The target is a response regulatory domain-containing protein from Actinoplanes.

Target sequence: MAVVLVAEDDQDIAVILARLLTRAGHTVRHQPDGLAAFEQALADPTDVLLTDLGMPRMDGLELTRAVRRHPDLRDLPIVMLSGHLNPGDRQPIEAGCCAVLLKPCPNDRLRDTVRMLADLGPHSHDGVPGCEALGFAGALPDTPHPAPPYERQRPVVRR

Starting binder sequence: MSEELNREVDEFLEYLDRNFKELSSEVKQVLFELLEKRRQGRLTRELIEQYKEEIIEVIRRDQ

Backbone model:
């Protein structure tokens, strides 16, 4: 069980993510932008930060950099959800993300990544790109999420 | 466009009706959220995919 802070500007997406993570046994807090998420992390203990890239006022890269610069937060595990970066883009890793998940992201992959980071806990990113503790140094996922199996059985009734 | 999104939701509803005899109250609650967002005109592609994935996950957990 971990406290997961979700930085997501779409309230409807945030509710769905919160249900996913709550069903996995986590406590979830949500903030609608990077600045609010940063302030929340300073105010209350957070075990994992799950951030979207695109947010108003402070985006996910800016949030990640701010967390890594702050002495009380610098070791916080961070996973970023992104739909706007090409495979091989190193910006999230260079900003200090422990993991990057490309949208659309399967729920099991998101859940498992959050669990792994929560189990690992705070760990150092001493100026190196990527997260050496997870062995995910400098790598982004190469492939988008494959379609769920149920879509292969979708009704073909179209008019 | 919104008509394509509405058609996708309708196809998903037909899939659920055809493949599952009874849906749990938890599934129905998430489904009602999806349908309410459609009524409000607030659906996006990303939101539909997230709802579909959640609904199927809960159905399979219930089995």
């Amino acid at each position: 069980m971990a406290v997961v802070l979700v930085a997501e500007d779409d309230q409807d997406i945030a509710v769905i993510l919160a249900r996913l993570l709550t069903r996995a046994g986590h406590t979830v807090r949500h903030q609608p932008d990077g600045l609010a998420a940063f302030e929340q992390a300073l105010a209350d203990p957070t075990d994992v930060l799950l951030t979207d890239l695109g947010m108003p006022r402070m985006d996910g890269l800016e949030l990640t950099r701010a967390v890594r610069r702050h002495p009380d937060l610098r070791d916080l595990p961070i996973v970023m959800l992104s739909g706007h970066l090409n495979p091989g883009d190193r910006q999230p890793i260079e900003a200090g993300c422990c993991a990057v998940l490309l949208k659309p992201c399967p729920n099991d992959r998101l859940r498992d990544t959050v669990r792994m980071l929560a189990d690992l806990g705070p760990h150092s990113h001493d100026g190196v790109p990527g997260c050496e503790a997870l062995g995910f140094a400098g790598a982004l996922p190469d492939t988008p999420h494959p379609a769920p199996p149920y879509e292969r059985q979708r009704p073909v009734v179209r008019r | 466009m919104s008509e394509e999104l509405n058609r996708e939701v309708d196809e998903f509803l037909e899939y659920l009706d055809r493949n599952f005899k009874e849906l749990s109250s938890e599934v129905k609650q998430v489904l009602f959220e999806l349908l309410e967002k459609r009524r409000q005109g607030r659906l996006t592609r990303e939101l539909i995919e997230q709802y579909k994935e959640e609904i199927i996950e809960v159905i399979r957990r219930d089995q």

Every structure and binding outcome here is a prediction drawn from a modelled interface, not a measurement.

## Mutant I56V

The replacement I56V, in the binder's third helix, leaves the modelled interface about the same. Isoleucine rests against the target's Y150, while the shorter valine makes no lasting contact, so this touch seems to contribute little. The starting design remains the current lead.

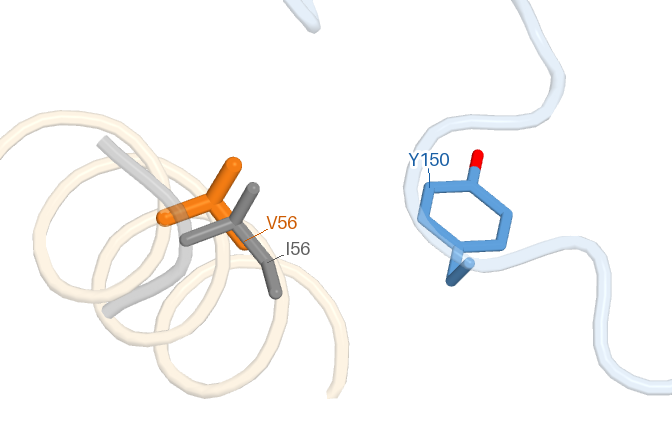
I56V beside the target's Y150, with the old side chain in gray, the new one in orange and the target in blue. These views use one predicted model apiece and draw its polar contacts as dashes; some don't hold up in repeat predictions, and the text doesn't count them.

## Mutant E57P

With E57P, also in helix 3, the modelled interface deteriorates. The glutamate forms a hydrogen bond to the target's N107 and a salt bridge to its R111. Proline can make neither and tends to disrupt helices. Either could explain the result, but the mutant cannot be placed reliably on the target.

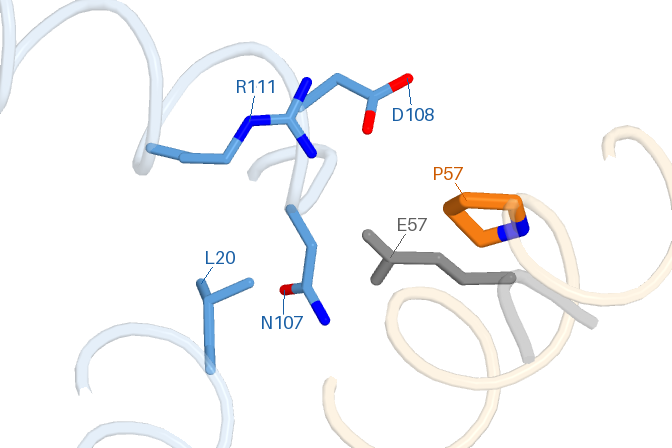
E57P with the target's L20, N107, D108 and R111.

## Mutant E33N

The modelled interface deteriorates sharply with E33N, in helix 2. E33 pairs with the target's R19, and the shorter, neutral asparagine cannot form that salt bridge. The lost charge pair is a plausible cause, although the mutant's position on the target is uncertain.

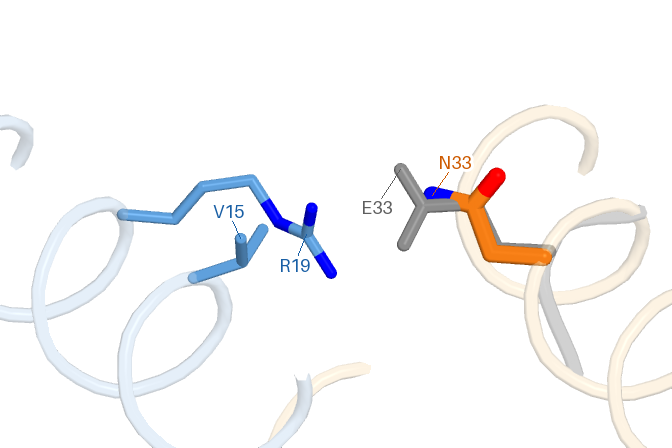
E33N laid onto the current lead's pose, near the target's V15 and R19.

## Mutant V30K with E53Q

When V30K in helix 2 is combined with E53Q in helix 3, the modelled interface deteriorates greatly. V30 grazes the target's R19 and R23, while E53 lies against the target's N107 and hydrogen-bonds to its backbone. No dependable binding arrangement emerges for the mutant. The arginines may repel the new lysine, but the effects of the two replacements cannot be separated.

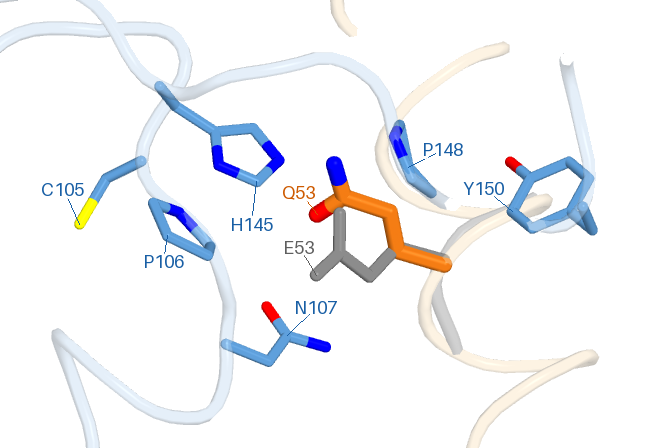
E53Q laid onto the current lead's pose, with target residues including C105, P106 and N107.

## Mutant E33Y

E33Y puts an aromatic ring on helix 2, and the modelled interface deteriorates severely. Tyrosine has more reach than asparagine but likewise lacks the charge to pair with the target's R19. Its contacts cannot be assigned with confidence, yet the outcome suggests that bulk is no substitute for the salt bridge.

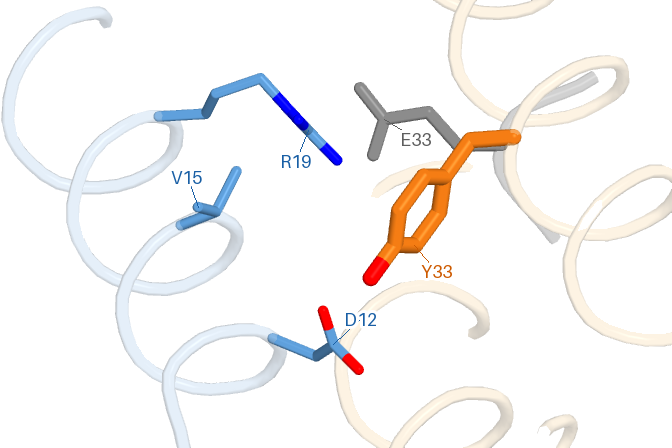
E33Y laid onto the current lead's pose, near the target's D12, V15 and R19.

## Mutant Q50W

With Q50W, in helix 3, the modelled interface improves greatly. Glutamine touches the target's I13 and I16. Tryptophan keeps both and extends to L17, L81, K103 and L110, while the binder's E49 gains contact with the target's P104. The broad indole ring probably fills a largely hydrophobic pocket that glutamine only borders. This mutant becomes the current lead.

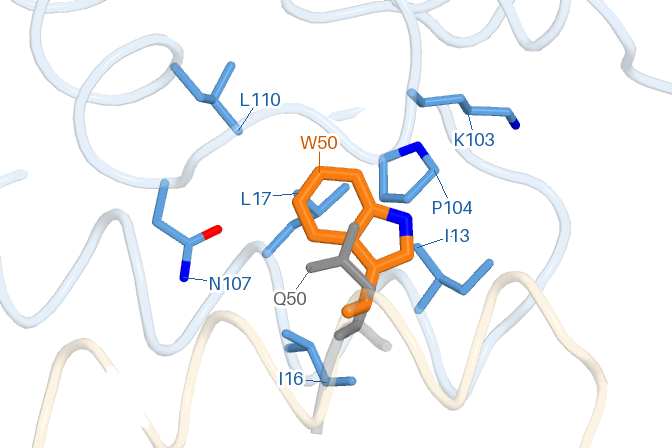
Q50W among the target's I13, I16, L17, K103, P104, N107 and L110.

## Mutant K52Q with R61L

K52Q and R61L change helix 3 together, and the modelled interface improves. K52 has no stable partner in the current lead, whereas glutamine lies against the target's Y150. R61 sits near the target's similarly charged R23, which leucine only brushes, and the binder's V58 now settles against that arginine. Relief of repulsion may help, though neither replacement is tested alone. Both are carried forward.

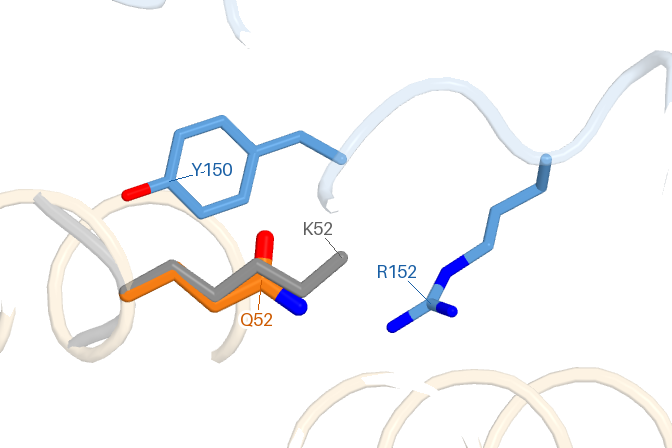
K52Q near the target's Y150 and R152, with the old binder laid onto the new pose.

## Mutant E54K

The modelled interface deteriorates steeply on reversing a charge in helix 3 with E54K. The glutamate contacts the target's I16 and forms salt bridges with both R19 and R23. Lysine presumably turns that attraction into repulsion, and the mutant finds no convincing placement.

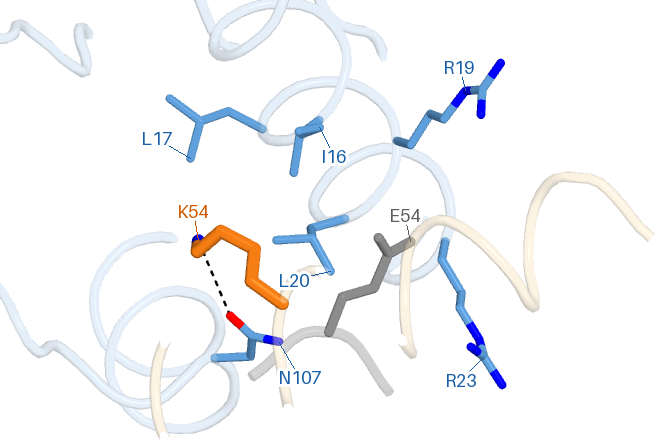
E54K with the target's I16, L17, R19, L20, R23 and N107.

## Mutant E57D

E57D shortens an acidic side chain in helix 3 by one carbon, and the modelled interface improves. Aspartate, like glutamate, rests on the target's N107 and forms a salt bridge with its R111. The binder's W50 also gains contact with the target's P104. A closer fit is possible, but the unchanged partners at position 57 do not explain the gain. E57D joins the current lead.

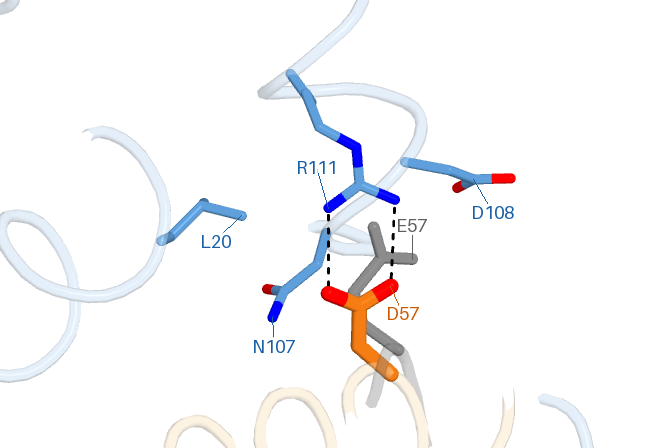
E57D with the target's L20, N107, D108 and R111.

## Mutant V30Q

After V30Q in helix 2, the modelled interface deteriorates. Both side chains only skim the target's R19 and R23. Elsewhere, the binder's R42 gains a salt bridge to the target's D12, while the binder's E54 loses its close packing against R23. That loss may matter, but the contacts at position 30 offer no clear explanation.

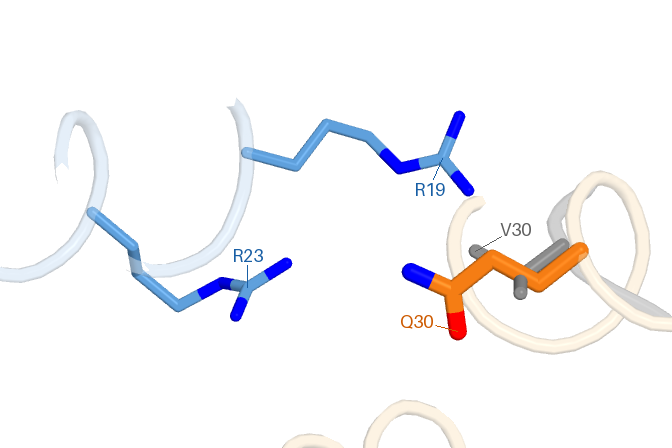
V30Q beside the target's R19 and R23.

## Mutant E26W

E26W brings a large ring to helix 2, and the modelled interface deteriorates sharply. The glutamate's salt bridge with the target's R23 gives way to tryptophan lying against the target's R19, and the binder's E54 no longer packs against R23. The new contact appears to be poor compensation for a charge pair.

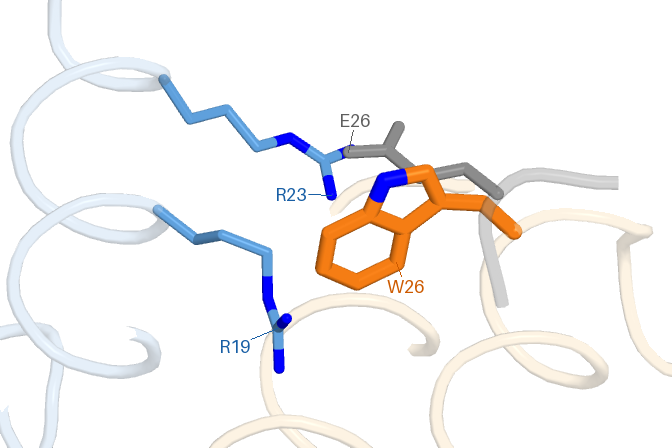
E26W beside the target's R19 and R23.

## Mutant E33W with Y51W

The modelled interface deteriorates greatly when E33W in helix 2 accompanies Y51W in helix 3. W33 touches the target's D12 and V15 in place of the bridge to R19, while W51 keeps tyrosine's contact with the target's I16. Other binder residues rearrange around the target's arginines: E26 switches from R23 to R19, D57 pairs with R23, and E54 loses its packing there. The earlier mutants at position 33 point to the missing acid, but Y51W may also contribute.

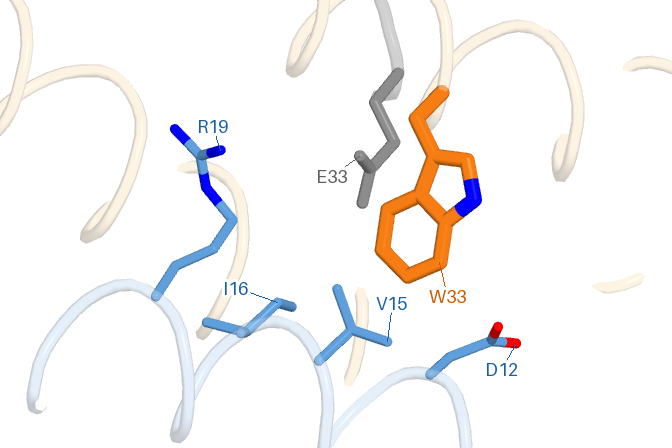
E33W with the target's D12, V15, I16 and R19.

## Mutant E33K

With the charge reversal E33K in helix 2, the modelled interface deteriorates. Lysine still touches the target's R19, but like charges now stand where the salt bridge was. The decline is smaller than asparagine or tyrosine causes in the starting design, so loss of the acid, more than repulsion, seems to be the common thread.

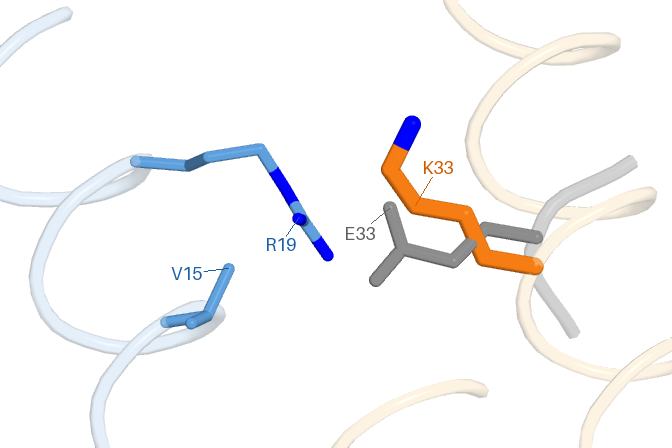
E33K near the target's V15 and R19.

## Mutant D57T

D57T removes a charge from helix 3, and the modelled interface deteriorates. Threonine stays against the target's N107 and adds a hydrogen bond to it, but the salt bridge to R111 disappears, as does the contact of the binder's W50 with the target's P104. New contacts made by the binder's R42 and E53 apparently do not make up the difference.

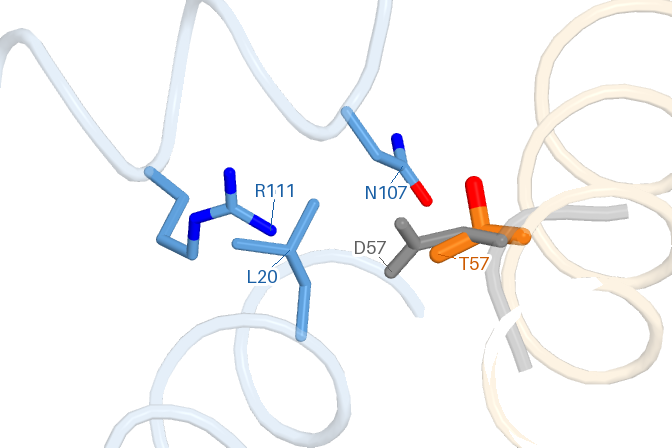
D57T with the target's L20, N107 and R111.

## Mutant E3D with F12Y

Together, E3D and F12Y in helix 1 leave the modelled interface essentially unchanged. Neither acid at position 3 engages the target. Y12 reaches the target's Y150, which F12 does not steadily touch in the current lead, and the binder's R42 and E53 gain contacts with the target's D12 and C105, respectively. These additions bring no evident benefit, and the current lead stays.

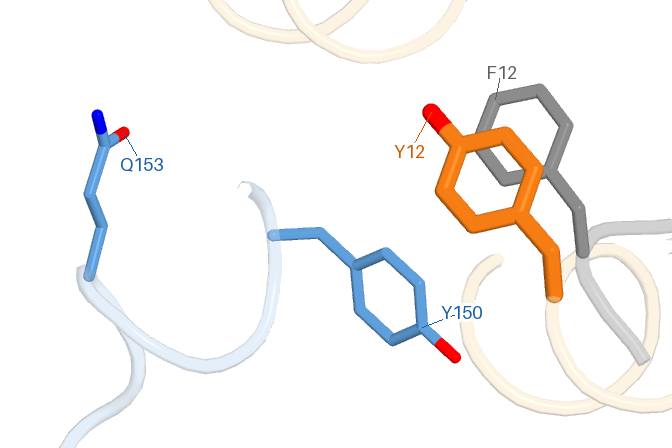
F12Y near the target's Y150 and Q153.

## Mutant E4L with Y51S

The modelled interface holds about level with E4L in helix 1 and Y51S in helix 3. Position 4 has no regular target partner before or after. Serine retains little of tyrosine's contact with the target's I16, and the binder's E46 comes near the target's acidic E8, D10 and D52. The ring at position 51 seems dispensable, unless E4L masks its loss. Neither replacement is kept.

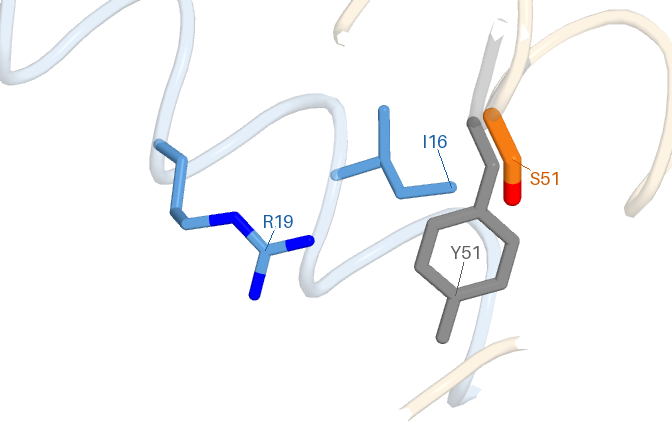
Y51S near the target's I16 and R19.

## What the predictions favor

The best design overall carries Q50W, K52Q, E57D and R61L, and its confidently modelled interface is greatly improved over the start.

Final binder sequence: MSEELNREVDEFLEYLDRNFKELSSEVKQVLFELLEKRRQGRLTRELIEWYQEEIIDVIRLDQ

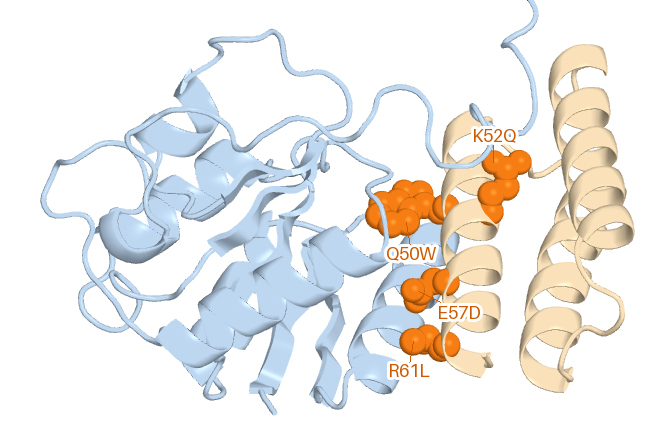
The final complex, with the target in pale blue, the binder in pale orange and the side chains that differ from the start as orange spheres.

The predictions favor a large hydrophobic anchor flanked by acids. On binder helix 3, tryptophan at position 50 suits the target surface formed by I13, I16, L17, L81, K103, P104 and L110. Binder positions 26, 33 and 54 favor glutamates facing the target's R19 and R23. Position 57 favors an acid facing the target's R111, with aspartate preferred to glutamate. The binder's K37 and E46 add salt bridges to the target's D12 and K103, respectively, though neither is tested by replacement.

Contacts with the target's Y150 appear more forgiving, as does the size of binder residue 51. Neutral glutamine and leucine at binder positions 52 and 61 are favored as a pair over the original basic residues. The models argue against placing positive charge near the target's R19 and R23, trading the bridging acids for neutral or aromatic side chains, putting proline at position 57, or exchanging the binder's V30 for a longer polar residue.